The target is DNA-directed RNA polymerases I, II, and III subunit RPABC3, from Cryptophyceae.

Target sequence: MELLNEKLVVKEIDMISTKINNKWIKVKNKIFSKVSRIFAISIGNKIEVTLDINTEIYPIHDQDKLDFRIMEVNPNQKNEPNNHKNWIDFFDRKLIELFEYVMYGTIFHCGIENKKFFFYGSFGGLLLKIFGNSDQIAYKDLKVDSKILLLIRKI

Starting minibinder: MKKVKVNLNFEAKALIAVKPRFTEKTVETLEELILMLEEGKSPKEIVDYARENGFVVLNEEFN

The two are predicted to dock like this:
């Protein structure tokens, strides 16, 4: 089930805000050599995305435009006797063929705050943070421990 | 070159995969890898399956 379908523009890579001499400045802060933390904004400025990407194998640069999809995978697997087949039926193979970078992981925090949705995911320790305004209804059923597939390609 | 590169986290049941463009066969392999992770198959079994299907496994600590 599609949770998010956005086009993003990369705004910052490995940047943090810090206070020096009572001024807020942004500086490069690369903690890991194989992973970059990107900050991106959707076309139309509806959502903000913070995402850890394995940039050793999938390089990302400032102002890259990304086709960005999040899919929920197998939402009912706990209650079905034949879980493998039902789980496979939610896996959109034809969509995934169109993409270049795939991460499989888990939602560990989500909700609505001040009329904005947020959710946090982890892909083996790589962070996803999404925050913004959306009229999409599909994320309303999203809960902690939901399994997700994250898809990226460059436009 | 043109092989899928994959990183597997067995404890977290997580996967990262990259290729300029996935094919039907590589997507089927990704799906099976995810199923094996969720079923709790051994790390060796999962890595062997990925390599048998032409993937480059980047997790050298998994032997």
């Amino acid at each position: 089930m599609e949770l998010l379908n956005e086009k993003l523009v990369v705004k910052e890579i490995d940047m943090i805000s810090t206070k020096i001499n009572n001024k807020w400045i942004k500086v490069k802060n690369k903690i890991f050599s194989k992973v970059s933390r990107i900050f991106a904004i959707s076309i139309g400025n509806k959502i903000e995305v913070t995402l850890d990407i394995n940039t050793e194998i999938y390089p990302i640069h400032d102002q890259d435009k990304l086709d960005f999809r999040i899919m929920e995978v197998n939402p009912n697997q706990k209650n079905e006797p034949n879980n493998h087949k039902n789980w496979i039926d939610f896996f959109d193979r034809k969509l995934i063929e169109l993409f270049e970078y795939v991460m499989y992981g888990t939602i560990f925090h989500c909700g609505i705050e001040n009329k904005k949705f947020f959710f946090y995911g982890s892909f083996g320790g790589l962070l996803l943070k999404i925050f913004g305004n959306s009229d999409q209804i599909a994320y309303k059923d999203l809960k902690v421990d939901s399994k997700i597939l994250l898809l990226i390609r460059k436009i | 070159m043109k092989k899928v590169k994959v990183n597997l986290n067995f404890e977290a049941k997580a996967l990262i995969a990259v290729k300029p463009r996935f094919t039907e066969k590589t997507v089927e392999t990704l799906e099976e890898l995810i199923l094996m992770l969720e079923e709790g198959k051994s790390p060796k079994e999962i890595v062997d399956y990925a390599r048998e299907n032409g993937f480059v496994v980047l997790n050298e600590e998994f032997n």

Every structure and binding effect here comes from a computer model rather than a measurement.

## Mutant 1: position 34

Ile34, on the binder's helix, rests against target Trp87, Phe91 and Tyr104. Does p.Ile34Met leave the target bound more firmly than the starting design does?

Result: No, about as firmly in the prediction, so Ile34 stays. Methionine trades target Phe91 for Leu149, apparently an even exchange of hydrophobic contacts.

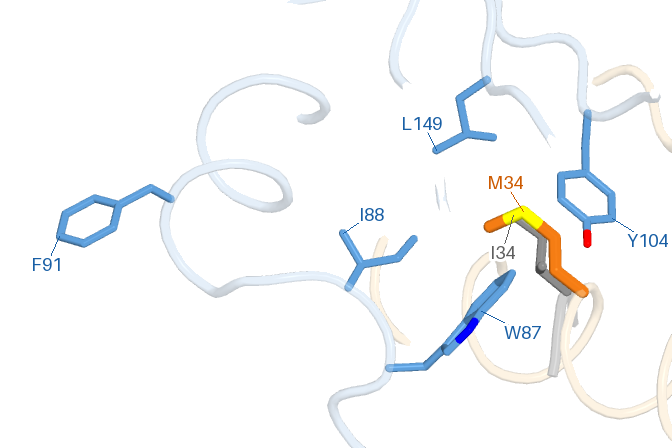
Binder p.Ile34Met, old side chain gray and new orange, with target Trp87, Phe91, Tyr104 and Leu149 in blue. The close-ups each come from a single predicted structure, whose polar contacts are dashed; some don't hold up in repeat predictions, and the text doesn't count them.

## Mutant 2: positions 9 and 24

Binder Asn9 hydrogen-bonds to target Gly124's backbone, and binder Glu24 sits near target Glu97. Is p.Asn9Asp + p.Glu24Lys a stronger binder?

Result: Yes, it is predicted to be stronger and becomes the best design so far. Asp9 touches Gly124 without the hydrogen bond, and Lys24 grazes Glu97. Relief of repulsion between the glutamates is plausible, though neither mutation is tested alone.

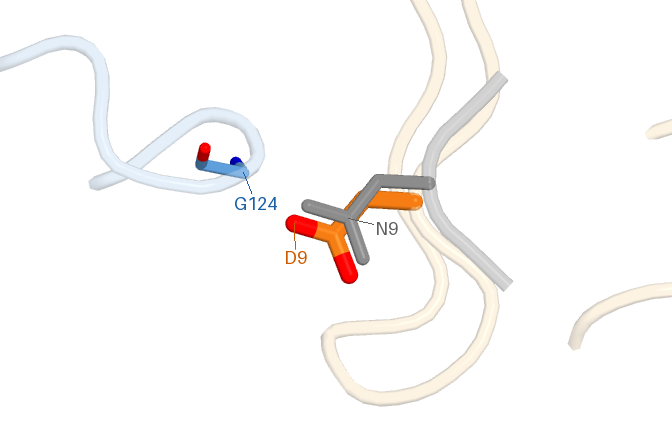
Binder p.Asn9Asp beside target Gly124.

## Mutant 3: positions 9 and 15

Binder Asp9 touches target Gly124, while binder Leu15 lies against target Tyr104, sharing a backbone hydrogen bond. How would p.Asp9Tyr + p.Leu15Tyr change the interaction?

Result: It would greatly weaken predicted binding, so both are dropped. Tyr9 has no lasting contact, and Tyr15 loses the backbone bond. The bulky rings may disturb strand pairing with the target.

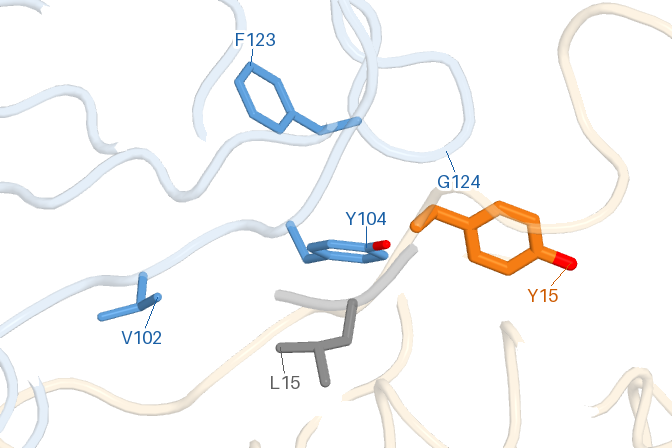
Binder p.Leu15Tyr near target Val102, Tyr104 and Phe123.

## Mutant 4: positions 27 and 38

Binder Val27 contacts target Phe91, Arg93, Ile96 and Glu97. Binder Glu38 touches target Pro75, hydrogen-bonds to Tyr104 and forms a salt bridge with Lys147. Is p.Val27Ala + p.Glu38Tyr harmful or helpful to the complex?

Result: Harmful, the model predicts. Ala27 reaches only Arg93 and Ile96, and Tyr38 only Pro75. Lost packing, lost polar bonds or both could be responsible.

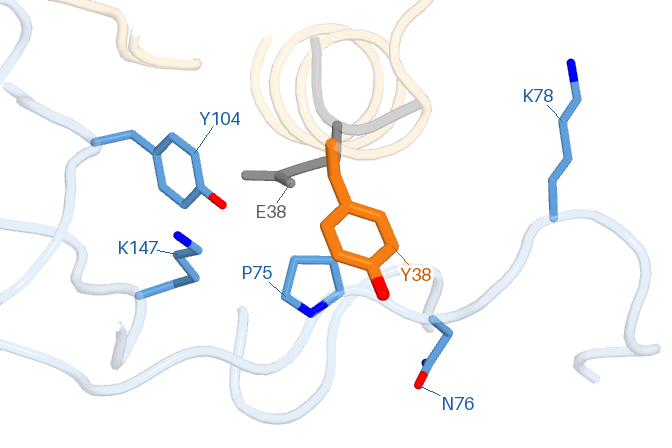
Binder p.Glu38Tyr with target Pro75, Tyr104 and Lys147.

## Mutant 5: positions 14 and 32

Binder Ala14 sits against target Phe123, while binder Glu32 has no stable target contact. How does p.Ala14Ile + p.Glu32Gln stack up against the best design so far?

Result: Far behind on predicted binding. Ile14 also reaches target Gly124, but binder Asp9 and Leu15 lose their packing. Crowding at position 14 seems likely, though this pair cannot establish it.

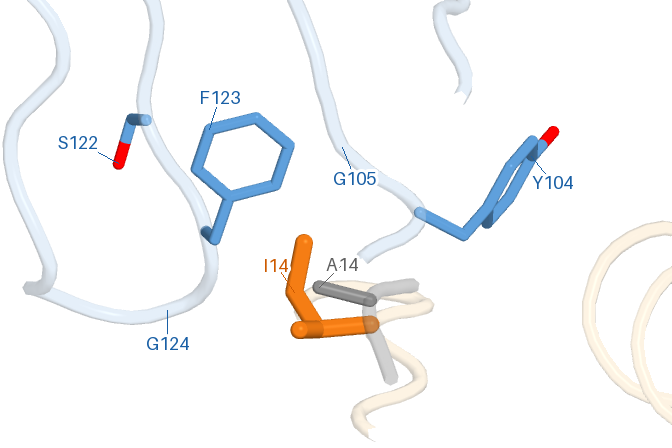
Binder p.Ala14Ile near target Tyr104, Phe123 and Gly124.

## Mutant 6: positions 18 and 35

Binder Val18 meets target Ile57, Tyr58 and Tyr101, and binder Leu35 meets target Trp87 and Ile88. Does p.Val18Ile + p.Leu35Met hold the target more firmly?

Result: No, less firmly in the model. Both keep their partners, but other contacts vanish, including binder Glu28's salt bridge to target Arg93. The new shapes may nudge neighbours out of place.

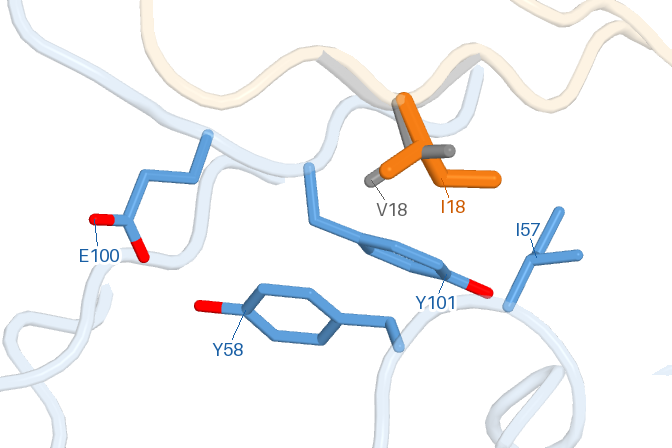
Binder p.Val18Ile with target Ile57, Tyr58 and Tyr101.

## Mutant 7: position 22

Phe22, in a binder loop, lies across target Phe99, Glu100 and Val102. Is p.Phe22Pro a stronger binder?

Result: Yes, predicted binding is stronger, making this the best design so far. Pro22 touches target Glu97 instead, and binder Lys19 gains hydrogen bonds to the backbone of target Ile96 and Phe99. Proline restricts backbone motion and may hold the loop in a shape that positions Lys19.

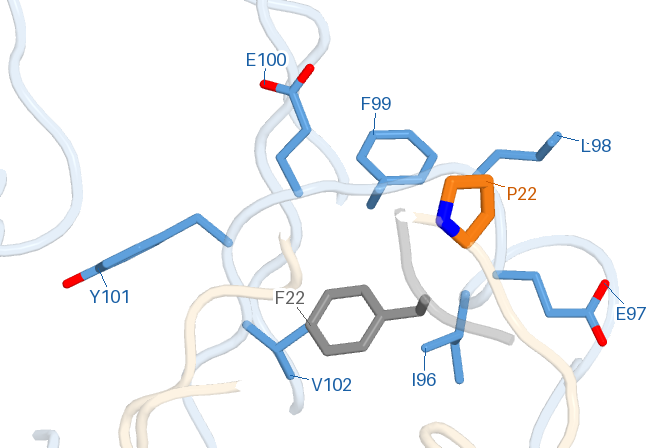
Binder p.Phe22Pro alongside target Ile96 through Val102.

## Mutant 8: positions 16 and 21

Binder Ile16 nestles among target Tyr101, Met103 and Leu126, while binder Arg21 has no regular partner. How would p.Ile16Leu + p.Arg21Lys change the interaction?

Result: It is expected to weaken it. Leu16 exchanges target Leu126 for the polar Asn54, and Lys21 stays unengaged. Leucine's different branching may fit this hydrophobic patch less well.

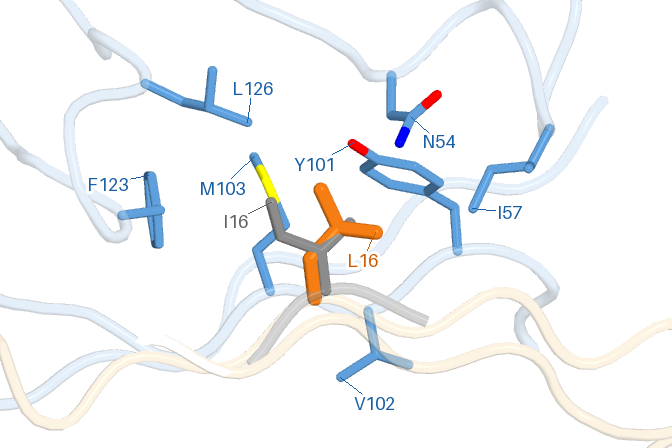
Binder p.Ile16Leu with target Asn54, Tyr101, Met103 and Leu126.

## Mutant 9: positions 12 and 16

Binder Ala12 grazes target Gly124, and binder Ile16 contacts target Tyr101, Met103 and Leu126. Is p.Ala12Glu + p.Ile16Leu harmful or helpful?

Result: Very harmful to predicted binding. The binder shifts, and Leu16 retains only Met103. Glu12 hydrogen-bonds to target Ser122 and the backbone of Gly124 and Gly125, apparently too little to offset the lost packing.

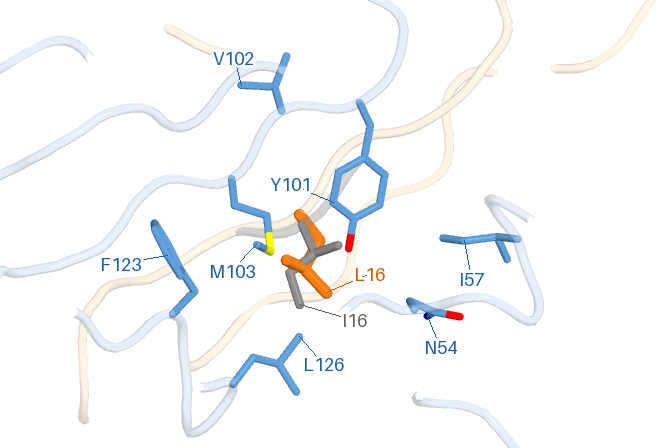
Binder p.Ile16Leu near target Tyr101, Met103 and Leu126.

## Mutant 10: position 12

Binder Ala12 sits in a loop, just within reach of target Gly124. How does p.Ala12Glu alone compare with the best design so far?

Result: Roughly level in the prediction, so Ala12 stays. Glu12 hydrogen-bonds to target Ser122 and Gly124, perhaps only repaying the cost of shedding water. This implicates p.Ile16Leu, alone or in combination, in the previous loss.

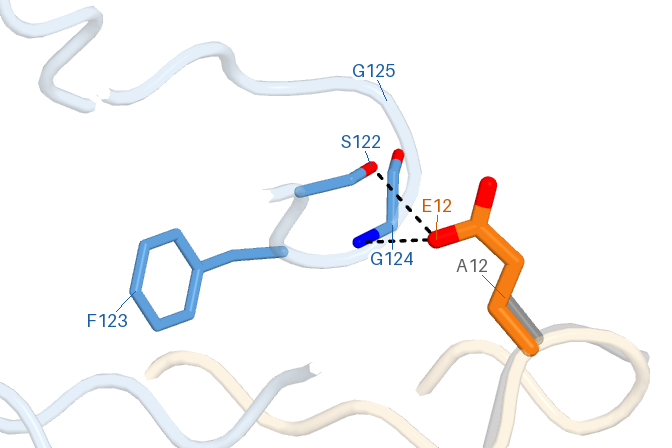
Binder p.Ala12Glu beside target Ser122 through Gly125.

## Mutant 11: positions 21 and 22

Binder Arg21 lacks a consistent contact, and binder Pro22 touches target Glu97. Does p.Arg21Lys + p.Pro22Phe leave the target bound more firmly?

Result: No, less firmly, as modelled. Lys21 brushes the target and Phe22 regains its old partners, but binder Lys19 loses its bonds to target Ile96 and Phe99. That supports the idea that proline organizes this loop.

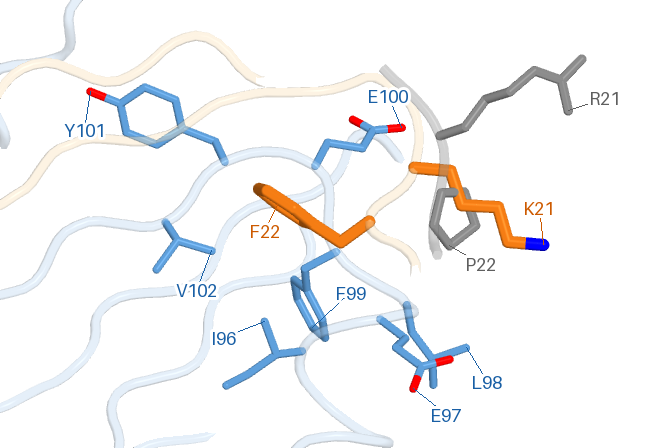
Binder p.Arg21Lys + p.Pro22Phe alongside target Ile96 through Val102.

## Mutant 12: positions 1 and 31

Binder Met1 makes no lasting contact. Binder Glu31 lies against target Ile88 and Phe91 and forms a salt bridge with Arg93. Is p.Met1Leu + p.Glu31Gln a stronger binder?

Result: No, it is predicted to bind about as well, and neither mutation is kept. Gln31 hydrogen-bonds to Arg93 while binder Glu28 takes over the salt bridge, which may compensate.

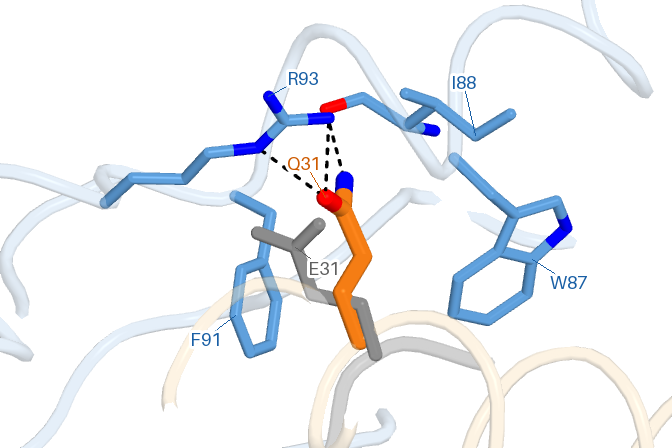
Binder p.Glu31Gln with target Ile88, Phe91 and Arg93.

## Mutant 13: position 23

Binder Thr23 only skims target Glu97. How would p.Thr23Ile change the interaction?

Result: It would weaken it, according to the model. Ile23 remains peripheral, binder Arg21 gains a salt bridge to target Glu100, and binder Ile34 loses target Trp87. These mixed changes do not clearly explain the decline.

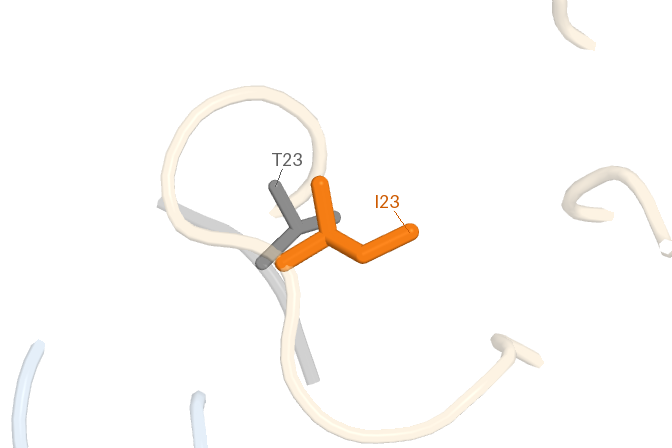
Binder p.Thr23Ile, with no target residue close enough to draw.

## Mutant 14: positions 20 and 31

Binder Pro20 has no stable target partner, while binder Glu31 meets target Ile88, Phe91 and Arg93. Is p.Pro20Ser + p.Glu31Gln harmful or helpful?

Result: Harmful in the prediction. Gln31 touches target Phe90 and Phe91 and hydrogen-bonds to Arg93. Since mutant 12 tolerates glutamine, a loop loosened by losing Pro20 is the likelier, though unproven, cause.

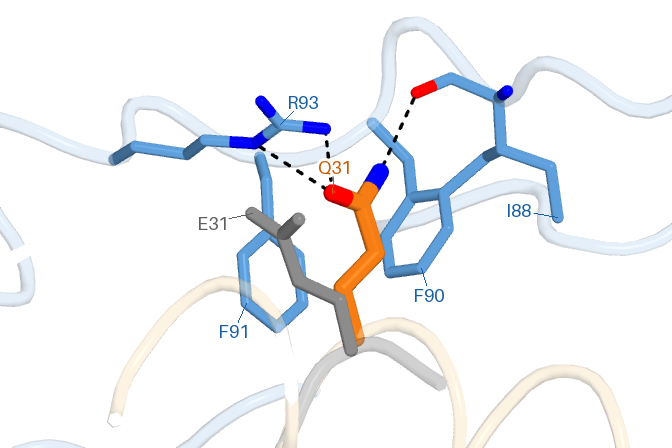
Binder p.Glu31Gln near target Phe90, Phe91 and Arg93.

## Mutant 15: position 39

Binder Glu39 brushes target His84. How does p.Glu39Leu stack up against the best design so far?

Result: Roughly level on computed binding, so Glu39 stays. Leucine finds no lasting partner, suggesting this position contributes little.

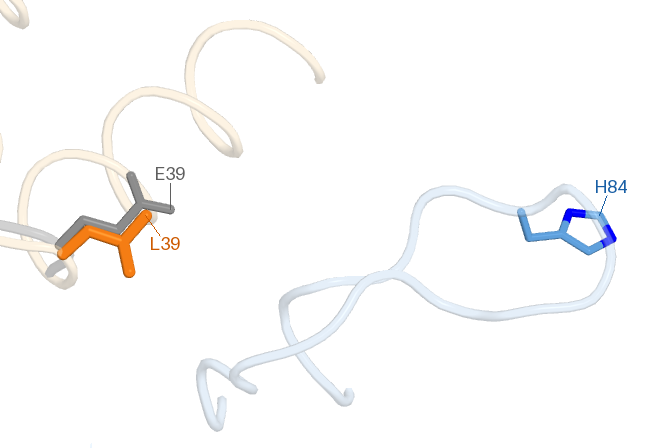
Binder p.Glu39Leu near target His84.

## Mutant 16: position 17

Binder Ala17 shares a backbone hydrogen bond with target Val102. Does p.Ala17Leu hold the target more firmly?

Result: No, about as firmly in the model, so Ala17 stays. Leucine keeps the bond and adds packing against Val102. The backbone probably matters more here than the side chain.

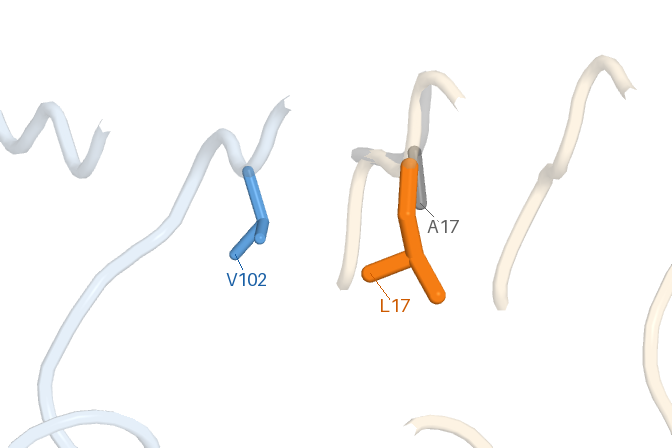
Binder p.Ala17Leu beside target Val102.

## Mutant 17: position 35

Binder Leu35 rests on target His84 and Trp87. Is p.Leu35Ile a stronger binder?

Result: No, predicted binding is similar, and Leu35 stays. Isoleucine keeps both partners, so either shape seems to suit this surface.

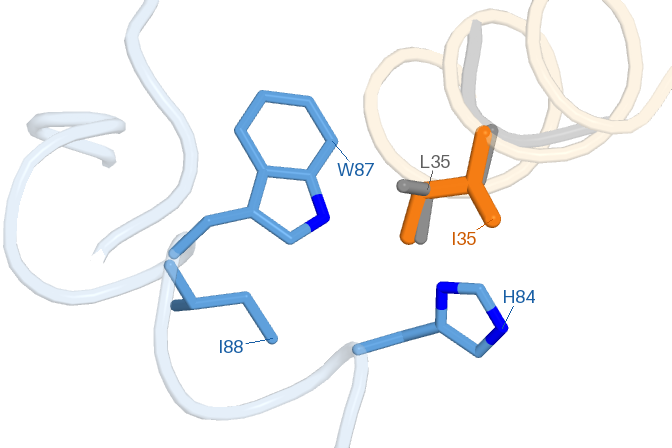
Binder p.Leu35Ile with target His84, Trp87 and Ile88.

## Mutant 18: position 14

Binder Ala14 contacts target Phe123. How would p.Ala14Trp change the interaction?

Result: It would sharply weaken predicted binding. Trp14 extends to target Gly124, which binder Asp9 no longer touches. Isoleucine does the same in mutant 5, suggesting there is room only for a small side chain.

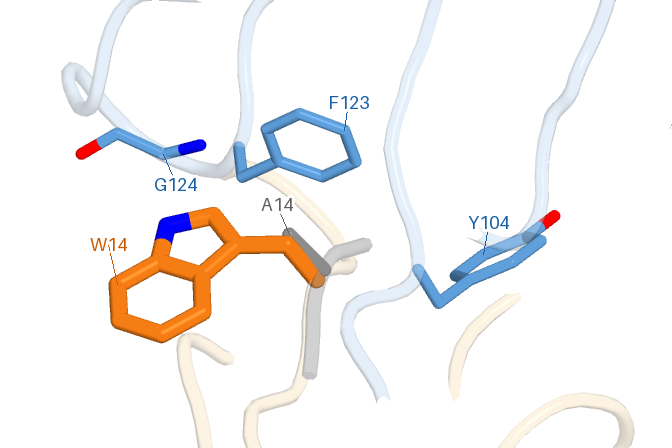
Binder p.Ala14Trp near target Tyr104, Phe123 and Gly124.

## Mutant 19: position 13

Binder Lys13 lightly contacts target Tyr104 and Lys147. Is p.Lys13Trp harmful or helpful?

Result: Very harmful, the model predicts. Trp13 merely grazes those residues plus target Gly105 and Thr106, so the contacts leave this large loss unexplained.

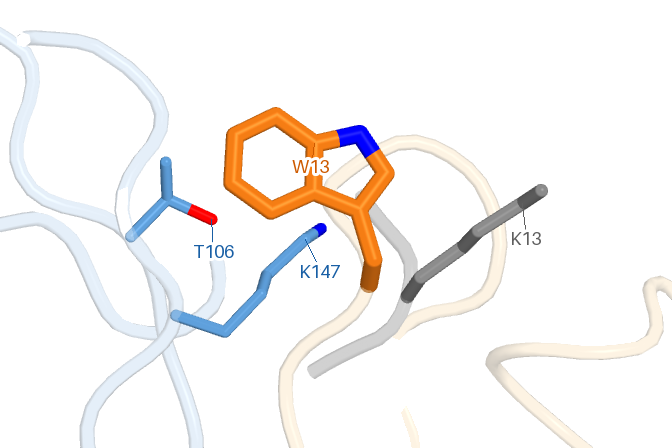
Binder p.Lys13Trp near target Thr106 and Lys147.

## What this target wants

The best design overall is mutant 7, which carries p.Asn9Asp + p.Phe22Pro + p.Glu24Lys. Its predicted binding is far better than the starting design's, and its interface is modelled with confidence.

Final minibinder: MKKVKVNLDFEAKALIAVKPRPTKKTVETLEELILMLEEGKSPKEIVDYARENGFVVLNEEFN

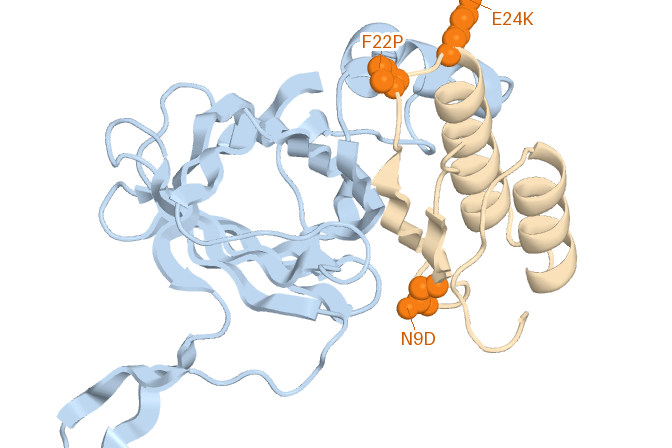
The final complex, target pale blue and binder pale orange, with side chains that differ from the start as orange spheres.

The predictions favor a binder strand whose backbone, at Leu15, Ala17 and Lys19, pairs with target Tyr104, Val102 and Glu100. Along it, they favor small Ala14 against target Phe123, branched hydrophobic Ile16 against target Tyr101, Met103 and Leu126, and Val18 against target Ile57 and Tyr58. In the following binder loop, proline is preferred at 22 and probably at 20, plausibly to steer Lys19 toward the target's backbone.

On the binder's helix, the favored pattern places hydrophobic Val27, Ile34 and Leu35 over the target's Trp87, Phe91 and Ile96 surface. Binder Glu38 pairs with target Tyr104 and Lys147, and either glutamate or glutamine at 31 engages target Arg93. Lysine at 24, near target Glu97, is favored together with binder Asp9.

The predictions argue against tryptophan at binder positions 13 and 14, phenylalanine at 22 and isoleucine at 23. Paired mutations also caution against leucine at 16 and against changes that break the strand pairing. Extra hydrophobic bulk at 17 or 39, or added hydrogen bonds from 12, brings no predicted gain.